# Designing a minibinder against a thioredoxin domain-containing protein

The target was a bacterial thioredoxin domain-containing protein.

Target sequence: MGEAMIHEITDENFESEVMDAGTPCIIEFTSDWCVLCKDMVPAFEKVAEELGDKVKFCNVDTGKQRKLGITFAVGSLPYVVYVANGEMTPLFDELVSVDRLRERVQFMLDGGEVATTRPVNLAHLHR

Starting binder: NLEDLEKKLIELLRKYARMFFRFMRYFSRKEKKAKGKSEKARKKLRRRRRRIFRLFQEKMIELQELLEKIKKKKRKRQ

Predicted starting complex, target first:
């Protein structure tokens, strides 16, 4: 049994590590100055231990990865996006419990659809 | 004037962000419908999706950079 792996994703490796992964990916967008992101780490690691053989768990440091932060319209942190077969589905733009994260990741793995017509929080564009 | 331009750029960025997620979903659904087709046909759809992703990325970066320049000019004038 291997240890759960959270993969670091960069502007340079996103296509190979995420789009070409051949498996679903879940991406948490974070930064070093994001206090709430530190509170999310245990939940993300726990679900990665449980579901990491079915979905690739990834992290993007928005302080360093400017292109990805802009492309995904990342505003508030932590921000979570699910990627499968090229579909990119925002899941959360706030801190969530381990149970809520687990439930949502499993829902997406089971082929669920998120009924939303707009990206999560774009308030950062007005700042 | 700078305030009107800033407003228009923010609106345009919001529109592109919404379109990005909608188009990625659209192409993913087309790829799912193509599962019974040849590998060549599926590969062509994946290549188109990647091209669209890169086009959105490039445009959004251009707009964000312009917005940042406008905001910087506004701060200097105040």
């Amino acid at each position: 049994m291997g240890e759960a792996m959270i993969h670091e994703i960069t502007d340079e490796n996103f296509e190979s590590e995420v789009m070409d992964a051949g498996t679903p990916c879940i991406i948490e967008f974070t930064s070093d100055w994001c206090v709430l992101c530190k509170d999310m780490v245990p939940a993300f690691e726990k679900v990665a231990e449980e579901l990491g053989d079915k979905v690739k768990f990834c992290n993007v440091d928005t302080g360093k990865q400017r292109k990805l932060g802009i492309t995904f319209a990342v505003g508030s942190l932590p921000y979570v996006v699910y990627v499968a077969n090229g579909e990119m589905t925002p899941l959360f733009d706030e801190l969530v419990s381990v149970d809520r994260l687990r439930e949502r990741v499993q829902f997406m793995l089971d082929g669920g659809e998120v009924a939303t017509t707009r990206p999560v929080n774009l308030a950062h564009l007005h700042r | 004037n700078l305030e009107d331009l800033e407003k228009k750029l923010i609106e345009l960025l919001r529109k592109y962000a919404r379109m990005f997620f909608r188009f990625m979903r659209y192409f993913s659904r087309k790829e799912k419908k193509a599962k019974g087709k040849s590998e060549k046909a599926r590969k062509k759809l994946r290549r188109r999706r990647r091209r669209i992703f890169r086009l959105f990325q490039e445009k959004m970066i251009e707009l964000q950079e312009l917005l940042e320049k406008i905001k910087k000019k506004k701060r200097k004038r105040q």

All structures and changes in binding were computed predictions, not laboratory measurements.

## Design 1

R18Y/F53V/Q64N/K71R replaced the binder's Phe53, which lay against target Phe14, Met19, Thr71 and Met88. Binder Gln64 touched target Ile70, Lys71 hydrogen-bonded to the target's Arg127 backbone, and Arg18 had no steady partner. The set was computed to be strongly unfavorable, with no reliable pose. Valine may have been too small for that largely nonpolar patch.

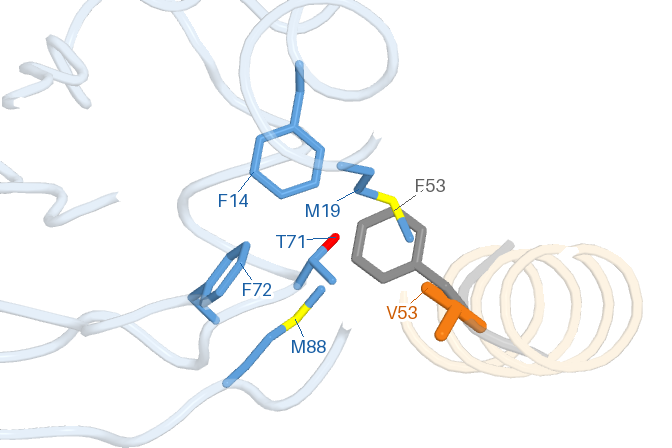
F53V overlaid on the earlier pose, old side chain gray and new orange, with target Phe14, Met19 and Met88 blue. The close-ups each come from a single predicted structure, whose polar contacts are dashed; the text follows the consensus of the predictions, so the two can differ.

## Design 2

I10V shortened a helix 1 side chain touching target Leu125 and His126. The computed effect was neutral, so the starting binder remained the running best. Valine kept both contacts, suggesting that the extra carbon mattered little.

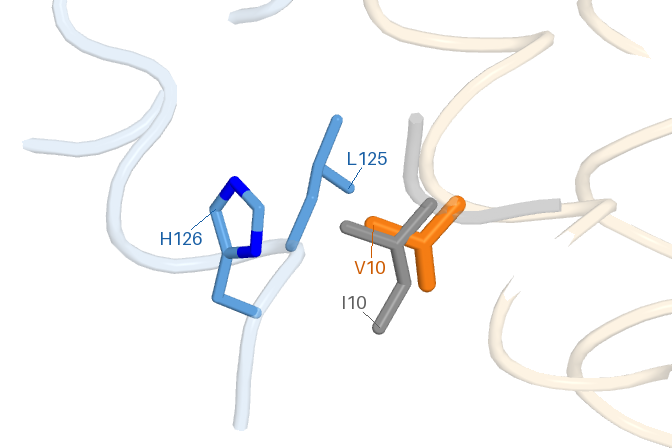
I10V beside target Leu125 and His126.

## Design 3

R14N/E68Y/K71Y replaced the binder's partners for target Leu122, Leu125 and His126 (Arg14), Arg66 (Glu68) and Arg127 (Lys71). It was computed to be unfavorable. Asparagine only grazed target Leu122 and neither tyrosine found a steady partner, so the lost salt bridge and hydrogen bonds may have mattered.

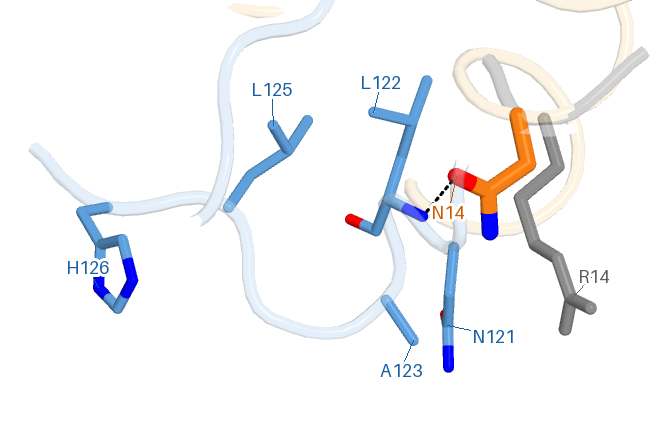
R14N near target Leu122, Leu125 and His126.

## Design 4

S28A replaced a helix 1 serine that hydrogen-bonded to the target's Asn85 backbone and touched its Glu87. Computed to be favorable, it became the running best. Alanine rested against target Gly86 and Glu87, and binder Arg29 gained a salt bridge to that glutamate. Snug packing and alanine's preference for helices probably outweighed the lost bond.

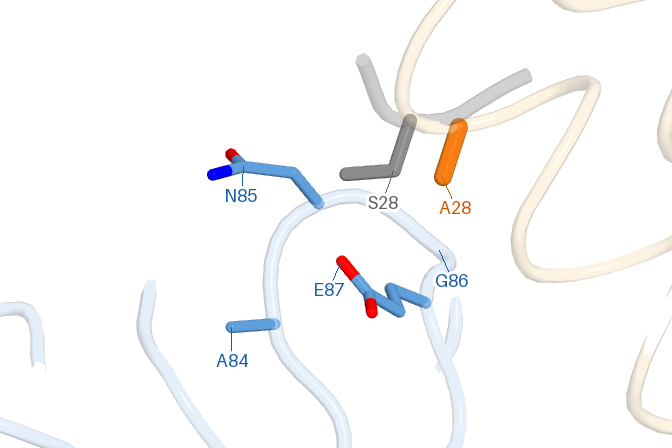
S28A beside target Asn85, Gly86 and Glu87.

## Design 5

F21W enlarged a helix 1 ring that contacted target Phe72, Met88, Pro90 and Val120. The replacement was computed to be unfavorable. In a shifted pose, tryptophan met target Phe72, Gly86 and Met88, while binder Phe20 lost target Phe72 and Met88. The larger ring apparently fitted at its neighbor's expense.

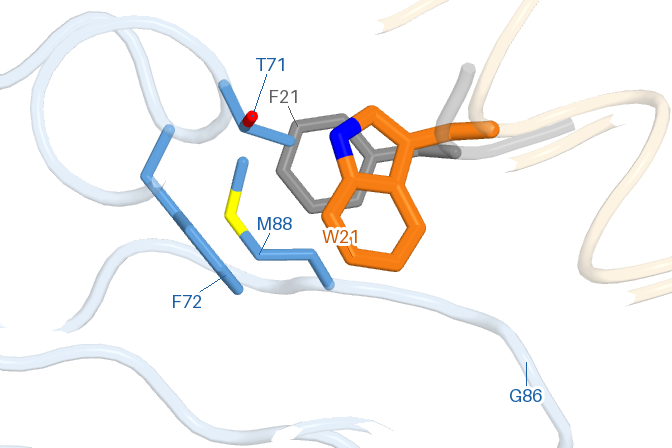
F21W near target Phe72 and Met88, with the old binder overlaid on the new pose.

## Design 6

R50M/F53Y/R54Y/Q57R altered helix 2, where the arginines formed salt bridges with target Asp20 and Glu15, Phe53 covered the target's Phe14 patch, and Gln57 hydrogen-bonded to target Thr71. The combination was computed to be highly unfavorable. No dependable pose emerged, possibly in part because two charges complementing the target's acidic residues were gone.

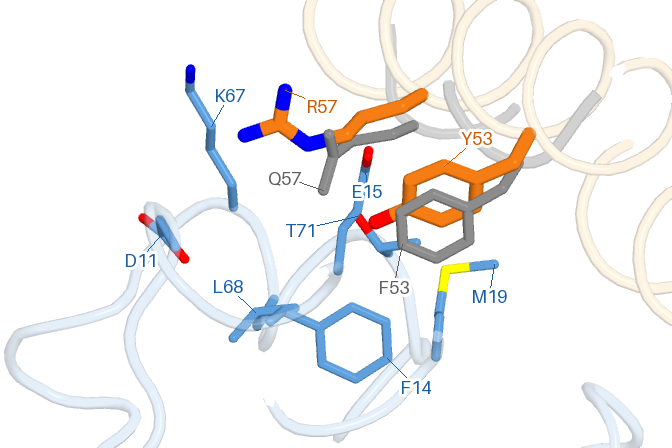
F53Y/Q57R overlaid on the earlier pose near target Phe14, Glu15 and Thr71.

## Design 7

In A17N/F20V/R25Q/F53L, the original residues touched target Leu122 (Ala17), Thr71, Phe72 and Met88 (Phe20), Glu87 (Arg25) and the Phe14 patch (Phe53). This was computed to be very unfavorable, and the binder could not be placed reliably. Losing two aromatic rings may have hollowed out the interface.

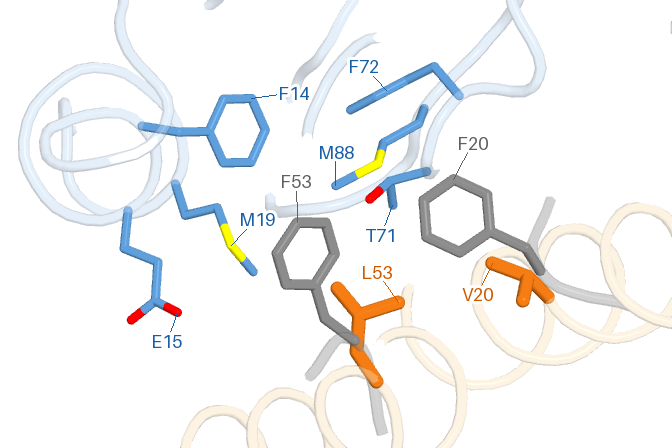
F53L/F20V overlaid on the earlier pose near target Phe14, Phe72 and Met88.

## Design 8

A17W/F20D/E31S/F53T changed the same two binder phenylalanines, the alanine beside target Leu122, and a glutamate that brushed target Asn85. Computed to be strongly unfavorable, it yielded no trustworthy pose. Burying aspartate against nonpolar target residues would plausibly be costly, though its effect was not isolated.

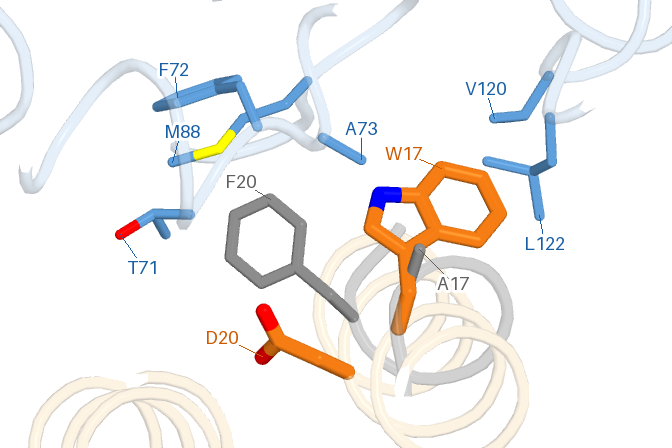
A17W/F20D overlaid on the earlier pose near target Phe72, Met88 and Leu122.

## Design 9

R14T/R25K/M60N replaced binder Arg14, hydrogen-bonded to target His126; Arg25, paired with target Glu87; and Met60, lying on target Ile70 and Thr71. The result was computed to be sharply unfavorable. Threonine kept only target Leu122, lysine touched Glu87 without a salt bridge, and asparagine scarcely reached Ile70. These losses probably added up.

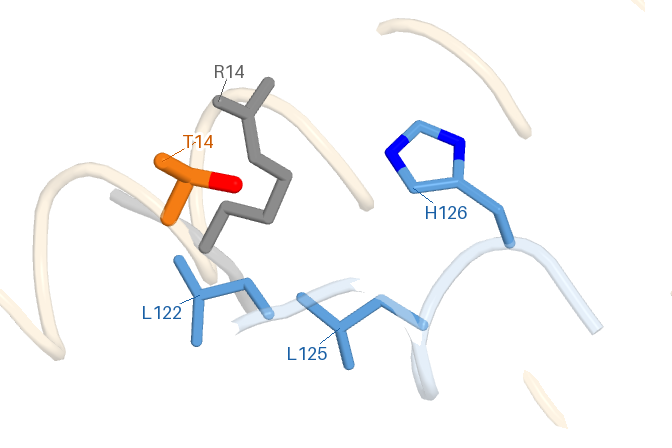
R14T near target Leu122, Leu125 and His126.

## Design 10

R49G/F53P/R54Q/Q64N changed helix 2 residues contacting the target's Gly86, Phe14 patch, Glu15 and Ile70, respectively. It was computed to be strongly unfavorable. The pose moved, and of the four only binder Asn64 kept a steady contact. Glycine and proline may also have destabilized the helix.

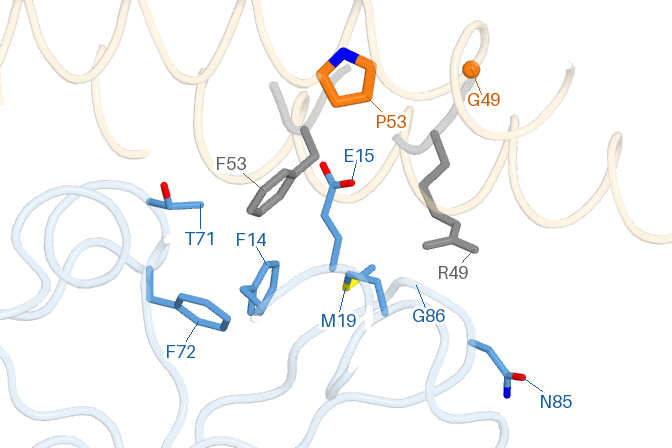
F53P/R49G near target Phe14, Met19 and Gly86.

## Design 11

I10M replaced the binder isoleucine resting on target Leu125. It was computed to be neutral and was not kept. Methionine made the same contact, suggesting, as valine had, tolerance for different nonpolar side chains.

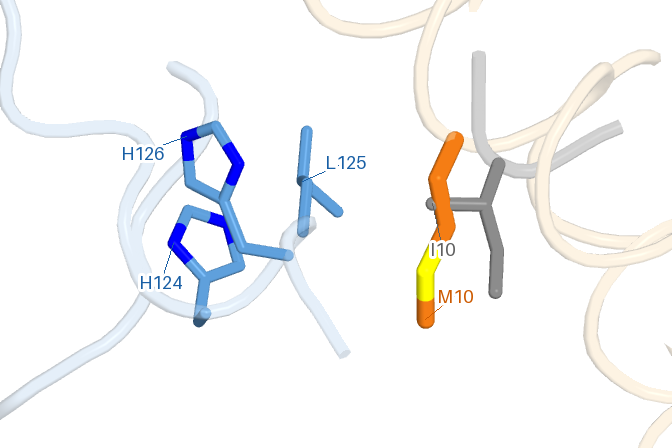
I10M beside target His124, Leu125 and His126.

## Design 12

R18F/A28D/F53M altered the binder's contacts with target Leu122 (Arg18), Gly86 and Glu87 (Ala28), and the Phe14 patch (Phe53). The trio was computed to be very unfavorable, leaving the pose uncertain. Repulsion between the new aspartate and target Glu87 was one possible cause, and the missing ring another.

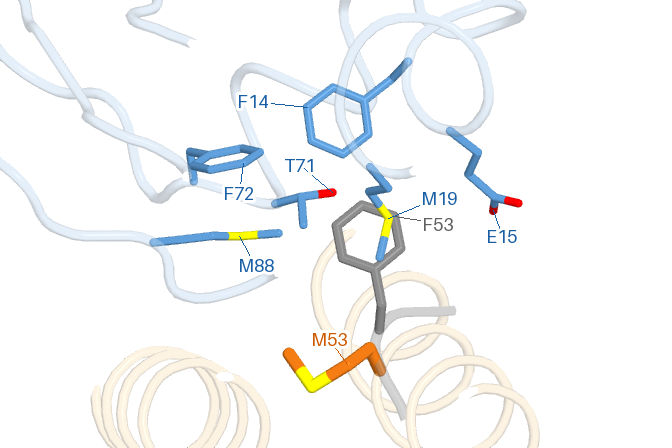
F53M overlaid on the earlier pose near target Phe14, Met19 and Met88.

## Design 13

R14K/A17K/R25N/I61M replaced residues whose target partners included His126, Leu122, Glu87 and Ile70, respectively. Its computed effect was negligible, and the running best stood. In a shifted pose, binder Lys14 lost steady contact, but Lys17 and Asn25 hydrogen-bonded to the target backbone at Ala73 and Met88. Methionine retained target Lys67 and Ile70. Gains seemingly balanced losses.

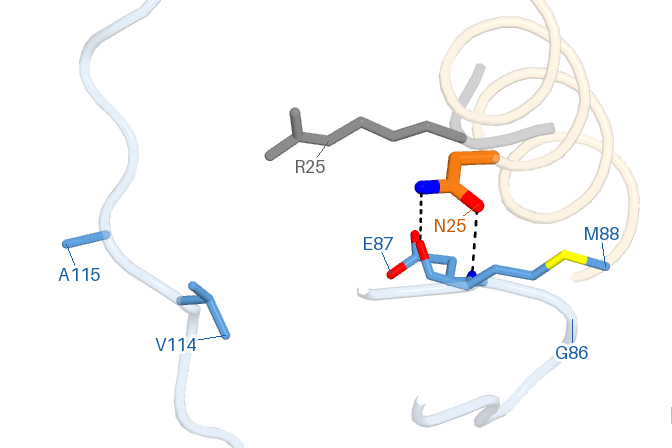
R25N beside target Gly86, Glu87 and Met88.

## Design 14

R14A/F21W/R54D changed the arginine bonded to target His126, the ring on target Phe72 and Met88, and the arginine paired with target Glu15. Together they were computed to be strongly unfavorable. The pose shifted, binder Phe20 lost contacts as in design 5, and Ala14 kept only target Leu122. Binder Asp54 had no steady partner, so the broken salt bridge may have deepened the loss.

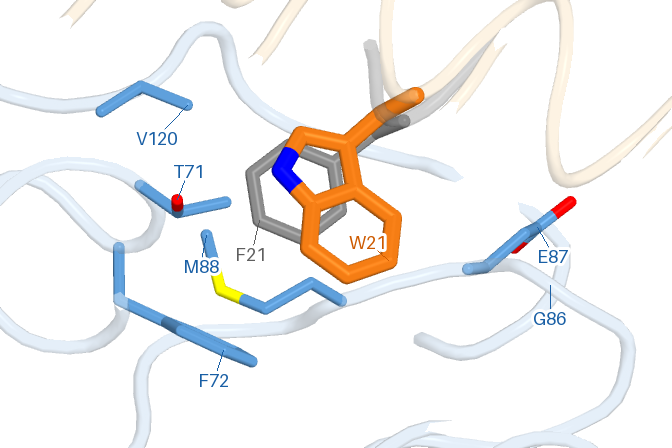
F21W near target Phe72, Glu87 and Met88, with the old binder overlaid on the new pose.

## Design 15

R14E/F21W/M60L again changed the binder's partners for target His126 and Phe72, along with the methionine on target Ile70 and Thr71. This was computed to be neutral and was not adopted. Tryptophan sat as in design 5, glutamate touched target Leu122, and leucine grazed methionine's former partners. The contacts did not explain why this fared better than F21W alone.

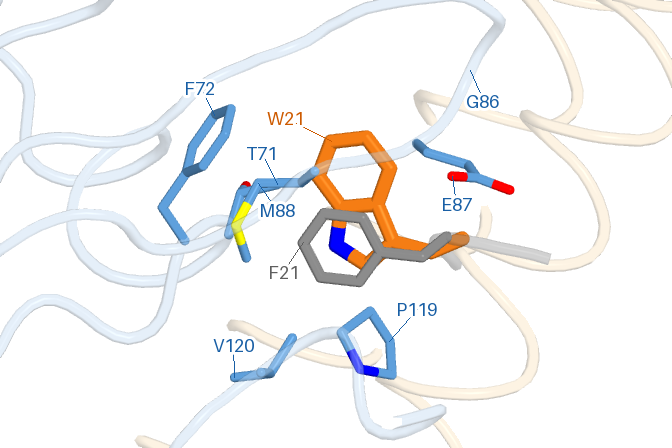
F21W near target Phe72, Gly86 and Met88, with the old binder overlaid on the new pose.

## Design 16

M24H/A28P/F53Y/M60L replaced residues lying on target Met88 (Met24), Gly86 and Glu87 (Ala28), the Phe14 patch (Phe53), and Ile70 and Thr71 (Met60). It was computed to be highly unfavorable, with no credible pose. Proline may have distorted helix 1, while histidine made a nonpolar contact more polar.

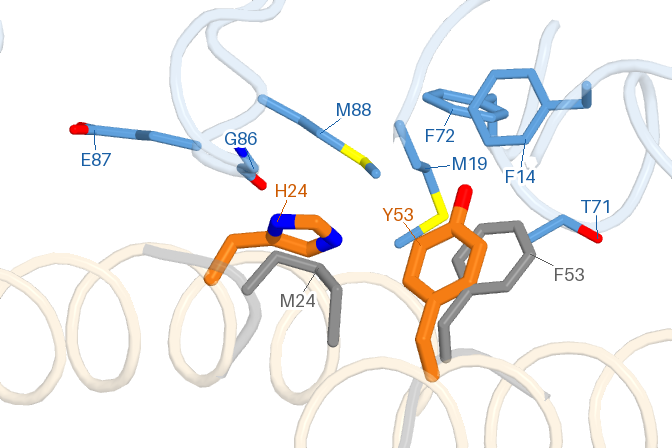
F53Y/M24H overlaid on the earlier pose near target Phe14, Met19 and Met88.

## Design 17

A17R/R46K/F53Y changed the alanine on target Leu122, an arginine without a steady partner, and the ring on the target's Phe14 patch. The set was computed to be favorable and joined S28A in the running best.

The binder shifted, and its Arg17 hydrogen-bonded to the backbone of target Ile70 and Thr71 while touching Ala73. Binder Lys46 formed a salt bridge with target Asp20, and Tyr53 lay against target Phe14 and Glu15. Arginine suits backbone carbonyls exposed near a helix end, and the new polar links plausibly outweighed lost contacts with target Leu125 and His126. No single replacement could be credited.

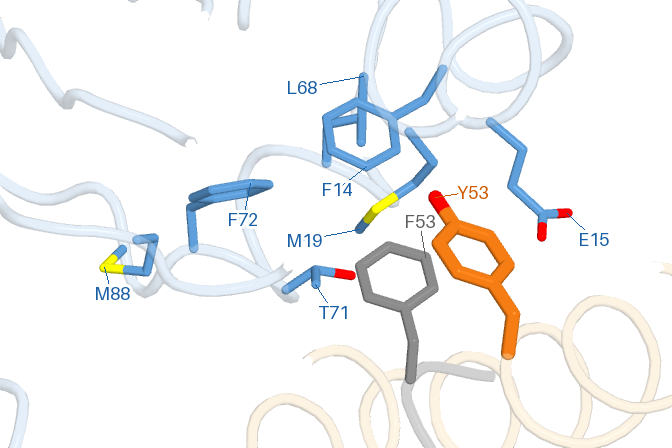
F53Y beside target Phe14, Glu15 and Met19.

## Design 18

F21Y/A28P/K32A/I61T altered the binder's contacts with target Phe72 and Met88 (Phe21), Asn85 (Ala28 and, faintly, Lys32), and Lys67 and Ile70 (Ile61). It was computed to be strongly unfavorable. The pose changed: tyrosine moved to target Leu122, threonine kept only Ile70, and binder Arg17 and Gln57 lost their hydrogen bonds to target Thr71. Proline touched target Asn85 and Gly86 but may have strained helix 1.

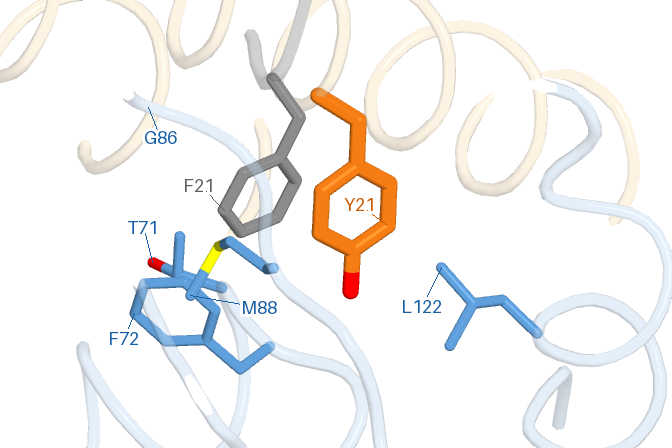
F21Y near target Phe72, Met88 and Leu122.

## Design 19

L12E/F21W/E65D/E68D changed a leucine with no steady contact, the ring on target Phe72 and Met88, and two glutamates near target Arg66, of which only Glu68 formed a salt bridge. Computed to be favorable, it became the running best.

Tryptophan hydrogen-bonded to the target's Thr71 backbone and lay against its Phe72, Gly86 and Met88. Both aspartates paired with target Arg66, while binder Glu12 had no steady partner. The pose inherited from design 17 may have let tryptophan use its ring NH, although the other replacements could also explain the gain.

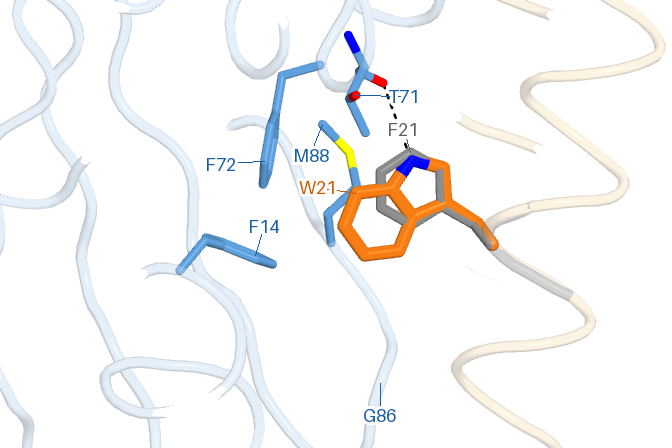
F21W beside target Thr71, Phe72, Gly86 and Met88.

## What the predictions favor

Design 19 was the best overall. It carried L12E/A17R/F21W/S28A/R46K/F53Y/E65D/E68D and was computed to be far more favorable than the start, with a confidently predicted interface.

Final binder: NLEDLEKKLIEELRKYRRMFWRFMRYFARKEKKAKGKSEKARKKLKRRRRRIYRLFQEKMIELQDLLDKIKKKKRKRQ

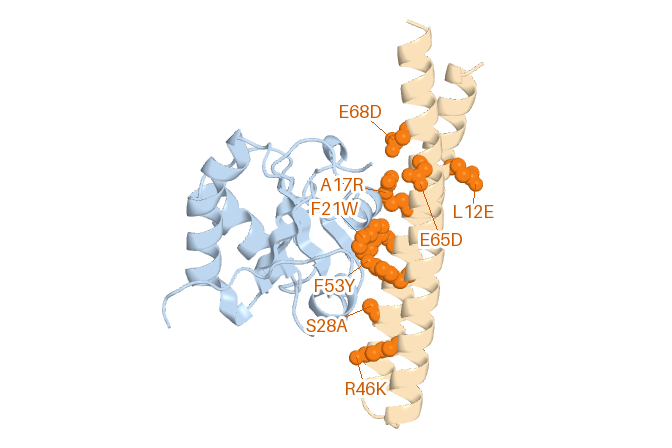
The final complex, target pale blue and binder pale orange, with side chains that differ from the start as orange spheres.

The predictions favored aromatic residues at binder positions 20, 21 and 53, facing target Phe14, Thr71, Phe72 and Met88. Binder Trp21 and Tyr53 depended on context, since both also appeared in unfavorable designs. Binder Arg17, Trp21 and Gln57 supplied hydrogen bonds to target Thr71, and nonpolar Met24 and Met60 added packing. A small alanine at position 28, beside the target's Asn85 loop, was the only improvement made in isolation.

Around this center, the favored binder had complementary charges: positive Lys46 and Arg49 toward the target's Glu15 and Asp20 patch, and negative Asp65 and Asp68 toward target Arg66. The predictions argued against nonaromatic residues at binder position 20 or 53, proline within the helices, and aspartate facing acidic target residues, although each was tried only alongside other replacements.